# Nanobody edits against a bacterial DUF4143 domain-containing protein

Target, a bacterial DUF4143 domain-containing protein: MASSKYYFFDVGVVSSLQGREFRTGTPEFGEAFETYFMHELTSYSDYVSGEPLSYWRSTTGFEVDFIIGDHTAVEVKAKENISPQDIKSLQALAEEKKLKRYLCVSLEPRLRRFGGVTVLPFREFLDALRNGEYA

Starting nanobody, numbered sequentially rather than by an antibody scheme: QVQLQESGGGLVQAGGSLRLSCAASGSNFSSLYMGWYRQAPGKQRELVAVIYKTITLYADSVKGRFTISRDNAKNTVYLQMDSLRPEDTAVYYCNAIEMGGSIYRYWGQGTQVTVSS

Folding the sequences together gives this model.
């Protein structure tokens, strides 16, 4: 198996989603974006970190898409403008204060913080992931 | 546990076609994230195509030439490869991702595709 494990996908795949088969803001684009990240994060888990990948669901029905190991929650939202409603589940998890970081991966152009949650561009997230910054 | 068995690889001339199959067992097939990856000698394994529900995604290098599909009744995913080129030569691996408490990824053993010029 190739040793360059954190480069299984080029961020160009995400750009191809945006330009060709799906329109931003549709449910289909959102599902395609999440499908891409399912494959990307499982490759990271298998070949870079060796840490388990799981999800979180509260008794009241909140869900967070990905938990990396025991330290990083990741919610993926294929939107250019993240609202408080978009991060409610991630904020509910953040109130438990059991993880090191709570990330909303988005189409926004700049990183910002919002109530214990970091909202960041997907390219910045992928670069940080590849560089081991979330270990 | 999910087990994956690829078939359909072989030798084909440039411009030709092949259809790869991947039979899956041991899980609820319709809920799996399925995909095809490939690895050429001396290169890293790369994504070719993935399918989940009605969503399909393709690497730019194969768009318009390759088609991923699935048959839930047969627990099988397919990769139809048309207009093959020598640079498509690789071992092709079937991939499944299962959510069942944790997120698990499974690989087949691979099937060789060789495209002669």

All structures and outcomes here are computed predictions, and no affinity has been measured.

## Step 1. Ile103 to Arg

The binder's Ile103, in CDR3, packs against target Met38, Leu53, Ser54 and Phe66 and makes a backbone hydrogen bond with Leu53. In this model, Arg appears to leave the binder worse at binding. The complex cannot be placed reliably, perhaps because a charged group suits this largely hydrophobic patch poorly.

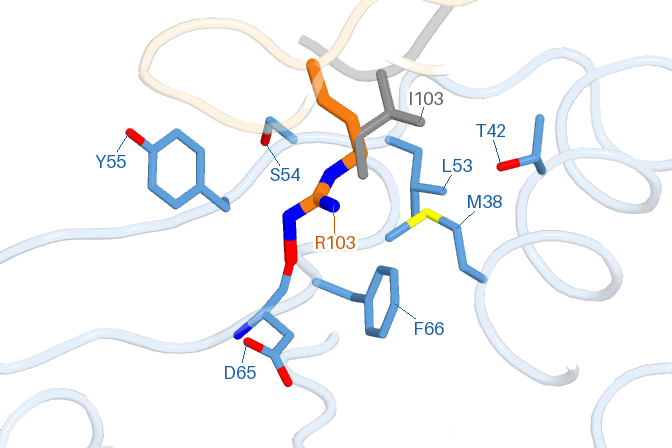
Ile103 to Arg near target Met38, Leu53 and Phe66, with the old side chain gray, the new one orange and target residues blue. Throughout, dashed lines are the polar contacts of just the one model drawn; the text goes by what most predictions agree on, which may be fewer bonds.

## Step 2. Gly101 to Arg

Gly101, also in the binder's CDR3, only grazes target Ser54 and Tyr55. The Arg form is predicted to grip the target less tightly. No dependable binding geometry emerges, so any reason is tentative, but the loop may need glycine's small size or backbone freedom.

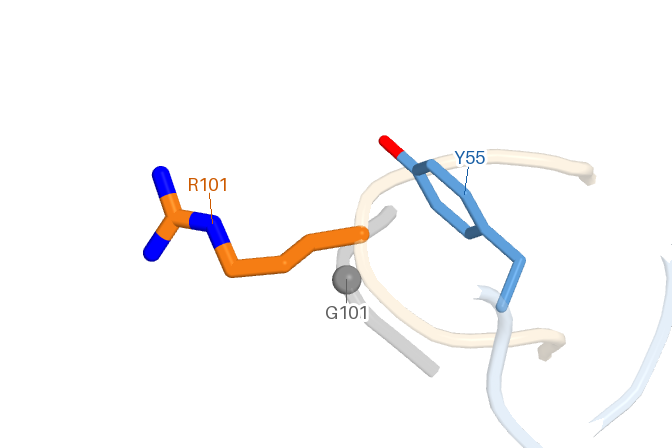
Gly101 to Arg beside target Tyr55.

## Step 3. Tyr33 to Val

The binder's Tyr33, in CDR1, lies against Thr35 and Met38 on a target helix. The model says Val greatly weakens the interface. The binder's placement becomes uncertain, and valine is probably too short to cover the surface that the ring covers.

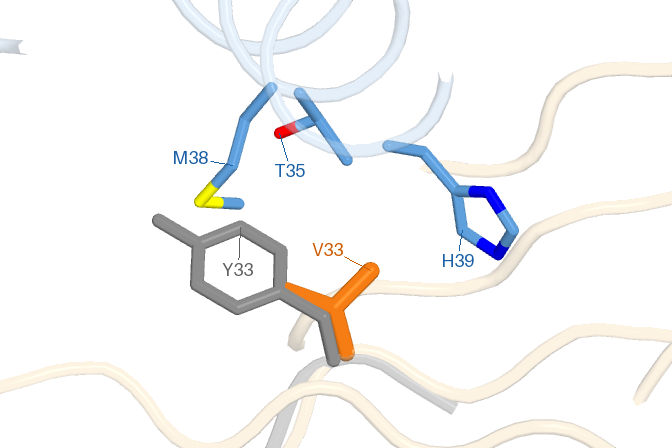
Tyr33 to Val, with target Thr35, Met38 and His39.

## Step 4. Ser102 to Ile

Ser102, in the binder's CDR3, brushes target Leu53 and Ser54. Ile yields a binder predicted to grip far more firmly than the best design so far, and the edit is carried forward.

Ile102 touches the same residues just as lightly, but the neighboring Gly101 gains a backbone hydrogen bond with target Tyr55. Beta-branched residues favor an extended backbone, so isoleucine may help CDR3 line up along this target loop.

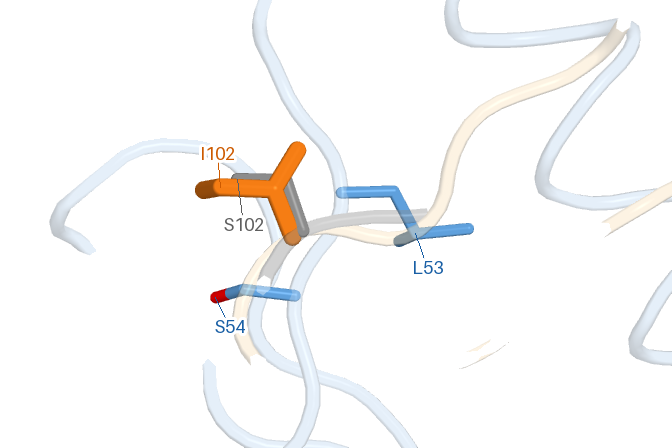
Ser102 to Ile beside target Leu53 and Ser54.

## Step 5. Tyr33 to Trp

The binder's Tyr33 still rests on target Thr35 and Met38. The sequence containing Trp is predicted to bind more loosely. The larger ring packs on the same residues, so the contacts do not explain the loss. Alongside the valine result, this suggests a site suited to tyrosine's particular size and shape.

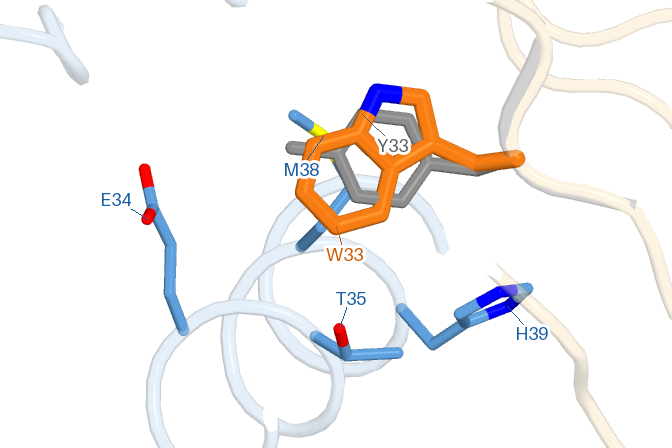
Tyr33 to Trp, with target Glu34, Thr35, Met38 and His39.

## Step 6. Arg105 to Leu

Arg105, in the binder's CDR3, forms a salt bridge with target Asp46, hydrogen bonds to the His39 backbone, and both packs against and hydrogen bonds to Thr42 and Ser43. The predicted verdict on Leu is much worse. The model finds no trustworthy arrangement, plausibly because leucine offers this polar stretch of helix neither a charge nor side-chain hydrogen bonds.

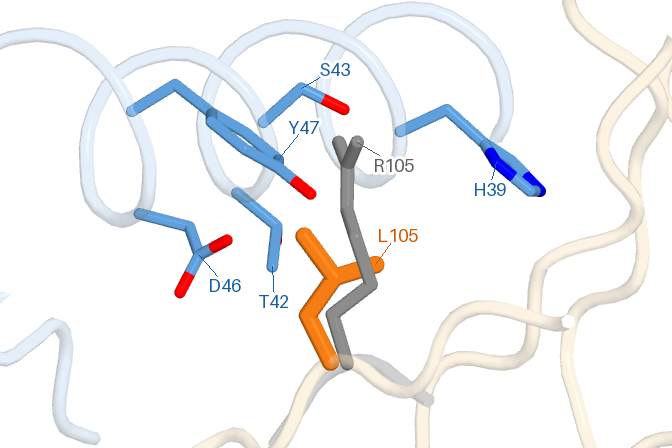
Arg105 to Leu, with target His39, Thr42, Ser43 and Asp46.

## Step 7. Gly101 to Ala

In the best design so far, the binder's Gly101 makes a backbone hydrogen bond with target Tyr55. Ala appears to leave the modelled binder worse at binding. The bond survives, so the contacts give no explanation. With both Arg and Ala faring worse, the loop may prefer a conformation most accessible to glycine.

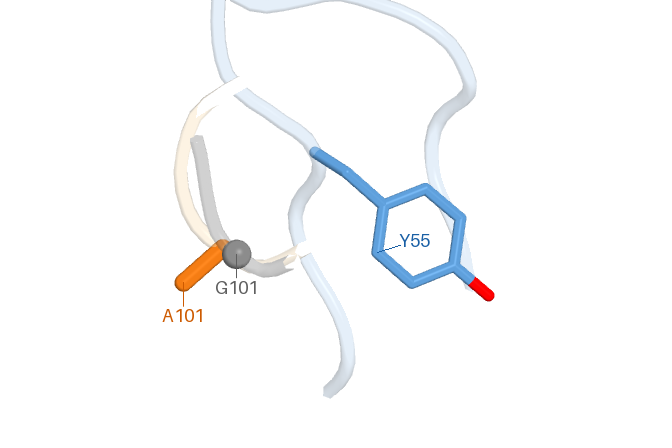
Gly101 to Ala beside target Tyr55.

## Step 8. Thr56 to Gln

Thr56, in the binder's CDR2, has no consistent contact with the target. The Gln form is expected to grip less tightly. Glutamine only skims target Phe22, which does not account for the drop. A more flexible residue might support the shape of CDR2 less well.

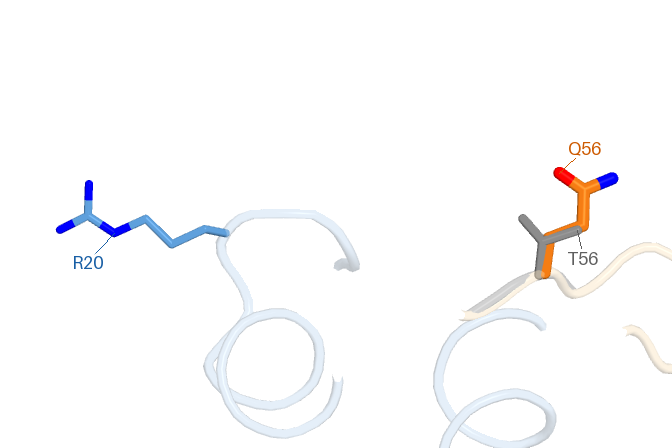
Thr56 to Gln near target Arg20.

## Step 9. Leu57 to Ile

The binder's Leu57, in CDR2, packs against target Leu17, Thr35 and Tyr36. The model says Ile weakens the interface sharply.

Isoleucine keeps Thr35 and Tyr36 but trades Leu17 for Ala32, while binder Asp60 gains a hydrogen bond to target Ser16. The two side chains are similarly hydrophobic, so shape is the likely issue: branching next to the backbone may fit this site poorly.

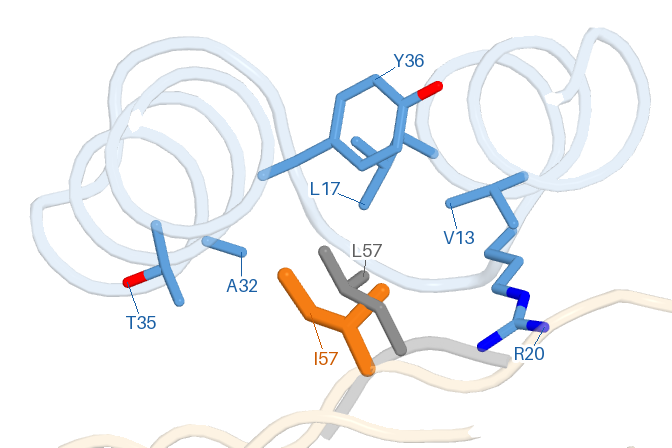
Leu57 to Ile, with target Leu17, Ala32, Thr35 and Tyr36.

## Step 10. Met99 to Arg

Met99, in the binder's CDR3, lies against target Met38 and Tyr55. Arg yields a binder computed to grip more firmly than the best design so far, and it is kept together with Ile102.

Arg99 preserves that packing and adds a hydrogen bond to the backbone of target Asp65. Its aliphatic stem probably stands in for methionine while its tip reaches a polar partner.

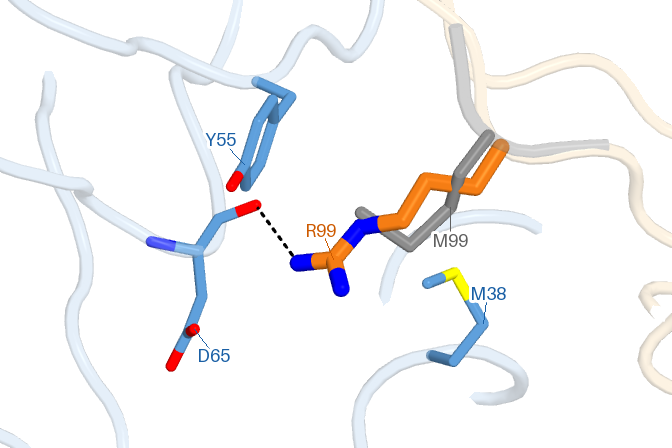
Met99 to Arg, with target Met38, Tyr55 and Asp65.

## Step 11. Ile103 to Arg

This edit returns in a binder carrying Arg99 and Ile102, where Ile103 still contacts target Met38, Leu53, Ser54 and Phe66. The sequence containing Arg103 is predicted to bind far more loosely. Again the complex has no reliable geometry, suggesting that the nearby edits have not relaxed the need for hydrophobic packing here.

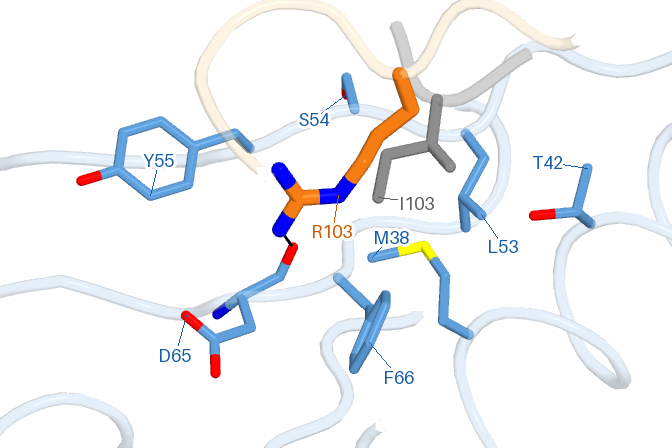
Ile103 to Arg, with target Met38, Leu53, Ser54 and Phe66.

## Step 12. Ile103 to Ala

The binder's Ile103 combines side-chain packing on that patch with a backbone hydrogen bond to target Leu53. In short, the prediction for Ala is much worse.

Alanine keeps both the bond and the packing with Leu53 but loses Met38, Ser54 and Phe66, and binder Leu57 comes away from target Thr35. The backbone bond alone seems insufficient without a hydrophobic side chain large enough to fill the site.

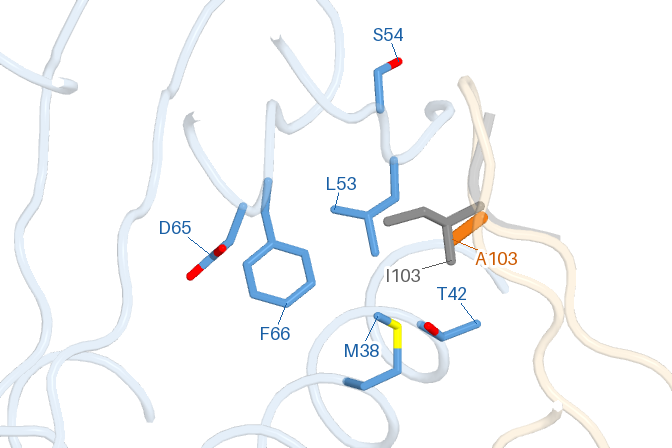
Ile103 to Ala, with target Met38, Leu53, Ser54 and Phe66.

## Step 13. Arg105 to Leu

With Arg99 now present, the binder's Arg105 still pairs with target Asp46, hydrogen bonds to Ser43 and the His39 backbone, and packs on Thr42 and Ser43. In this model, Leu appears to leave the binder far worse at binding.

Leucine rests on Thr42 and Asp46 without any of those polar bonds. Elsewhere, binder Tyr37 shifts its hydrogen bonding from target His39 to Glu40 and Ser43, binder Tyr33 picks up His39, and binder Leu47 and Tyr52 lose target His39 and Glu31, respectively. Arginine's polar network may help hold the whole interface in register.

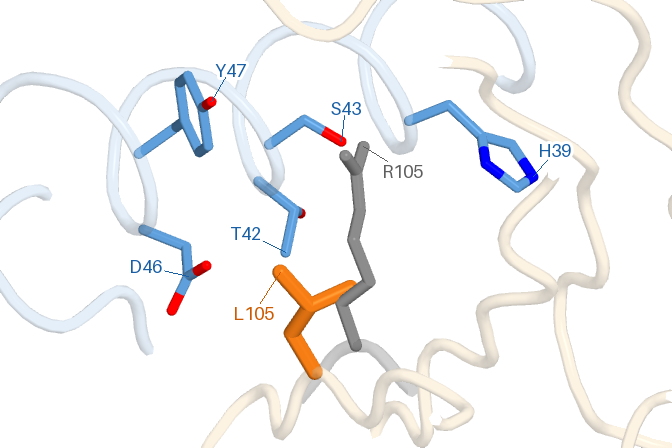
Arg105 to Leu, with target His39, Thr42, Ser43 and Asp46.

## Step 14. Tyr58 to Asp

Tyr58, in the binder's CDR2, makes only glancing contact with target Val13. The Asp form is predicted to grip about as tightly, and the edit is not carried forward. Asp58 forms a salt bridge with target Arg20, but such a pair may do little more than repay the cost of displacing water from its charges.

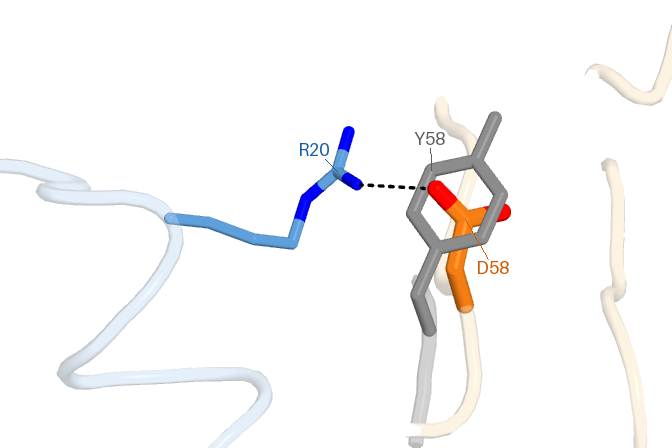
Tyr58 to Asp near target Arg20.

## Step 15. Tyr33 to Asn

The binder's Tyr33 continues to cover target Thr35 and Met38. The model says Asn weakens the interface severely.

Asparagine leaves both to touch and hydrogen bond with target His39. Binder Lys63 gains a salt bridge with target Glu21, while binder Leu47 and Tyr52 lose their packing on target His39 and Glu31. The new polar contacts apparently cannot replace a well-fitted ring.

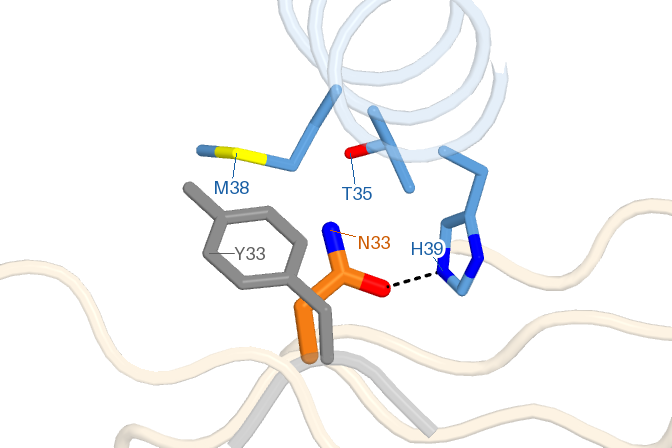
Tyr33 to Asn, with target Thr35, Met38 and His39.

## Step 16. Lys53 to Arg

Lys53, in the binder's CDR2, forms a salt bridge with target Glu31. Arg yields a binder expected to grip about as firmly as the best design so far, so Lys stays. Arginine makes the same salt bridge, suggesting that either positive side chain serves.

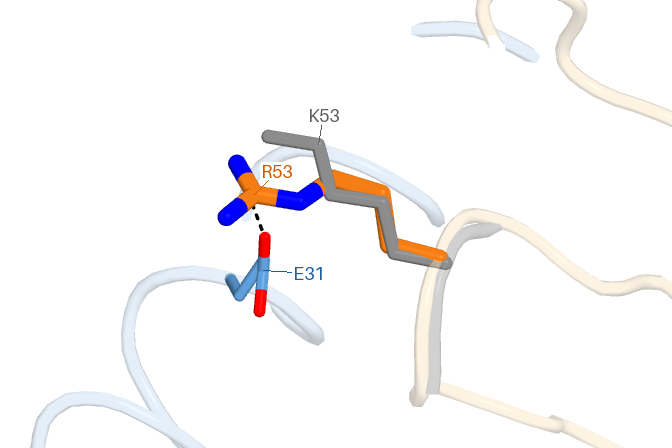
Lys53 to Arg beside target Glu31.

## Step 17. Thr56 to Pro

The binder's Thr56 now lightly touches target Phe22. The sequence containing Pro is predicted to bind more tightly, and the edit joins Arg99 and Ile102.

Proline's own contact is just as faint, but others shift. Binder Tyr33 gains packing and a hydrogen bond with target Glu34, and binder Val50 gains target Thr35. Binder Leu47 leaves target His39, while binder Tyr52 and Lys53 lose their packing and salt bridge, respectively, with target Glu31. Unlike the flexible glutamine, proline may stiffen CDR2 in a shape that seats the binder better.

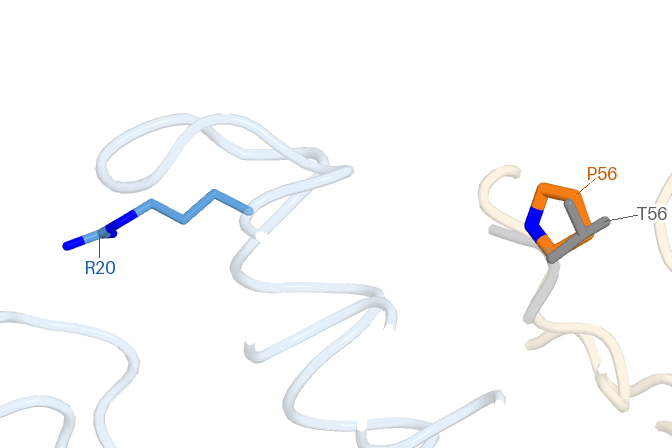
Thr56 to Pro near target Arg20.

## Step 18. Ile55 to Arg

The binder's Ile55, in CDR2, packs against target Phe22, Glu28, Glu31 and Ala32, and its backbone hydrogen bonds to Glu31. In a word, the prediction for Arg is worse.

Arginine keeps its contacts with the glutamates and adds a salt bridge to Glu28, but gives up Phe22 and Ala32. Binder Leu47, Tyr52 and Leu57 also lose target Phe9, Glu34 and Thr35, respectively. The lost packing probably outweighs the new charge pair.

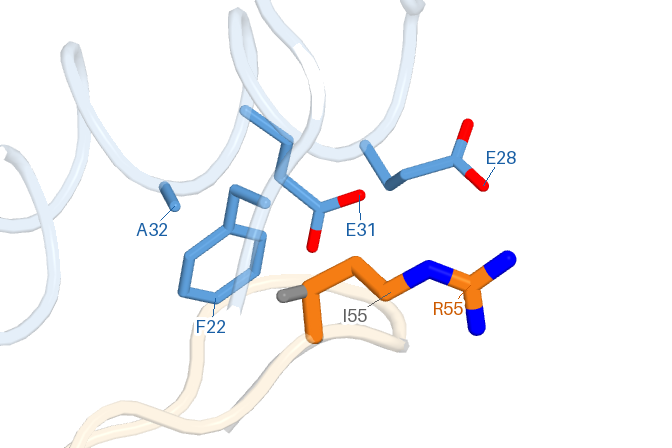
Ile55 to Arg, with target Phe22, Glu28, Glu31 and Ala32.

## The final design

The best design overall comes from step 17 and carries Thr56 to Pro, Met99 to Arg and Ser102 to Ile. It is predicted to bind far better than the starting nanobody, with a confidently modelled interface.

Final sequence: QVQLQESGGGLVQAGGSLRLSCAASGSNFSSLYMGWYRQAPGKQRELVAVIYKTIPLYADSVKGRFTISRDNAKNTVYLQMDSLRPEDTAVYYCNAIERGGIIYRYWGQGTQVTVSS

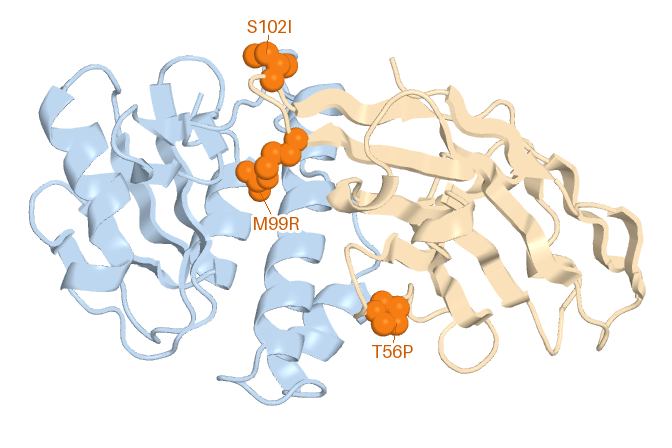
The whole final complex, with the target pale blue, the binder pale orange and side chains that differ from the start as orange spheres.

## What this target wants from a binder

The predictions favor close packing along the target helix running through Glu31 to Asp46. In CDR3, they favor a bulky hydrophobic Ile103 against target Met38, Leu53 and Phe66, Arg105 bonding to target His39, Ser43 and Asp46, and Arg99 reaching the target's Asp65 backbone. Gly101 and Ile102 appear to support backbone pairing with the target loop from Leu53 to Tyr55.

In CDR1, the binder's Tyr33 outperforms the smaller and larger residues tried against target Thr35 and Met38. In CDR2, the model favors hydrophobic Ile55 and Leu57 around target Phe22 and Ala32, with a rigid Pro56 between them. Binder positions 53 and 58 tolerate the edits tried. Binder Tyr37, Val50 and Ile97 also contact target His39, but remain untested.

The predictions argue against shrinking or charging binder position 103, replacing Arg105 with a hydrophobic residue, adding a side chain at 101, or swapping Leu57 for its isomer. They also discourage trading packing for a new salt bridge or hydrogen bond: the polar addition that helps, Arg99, keeps the packing already there.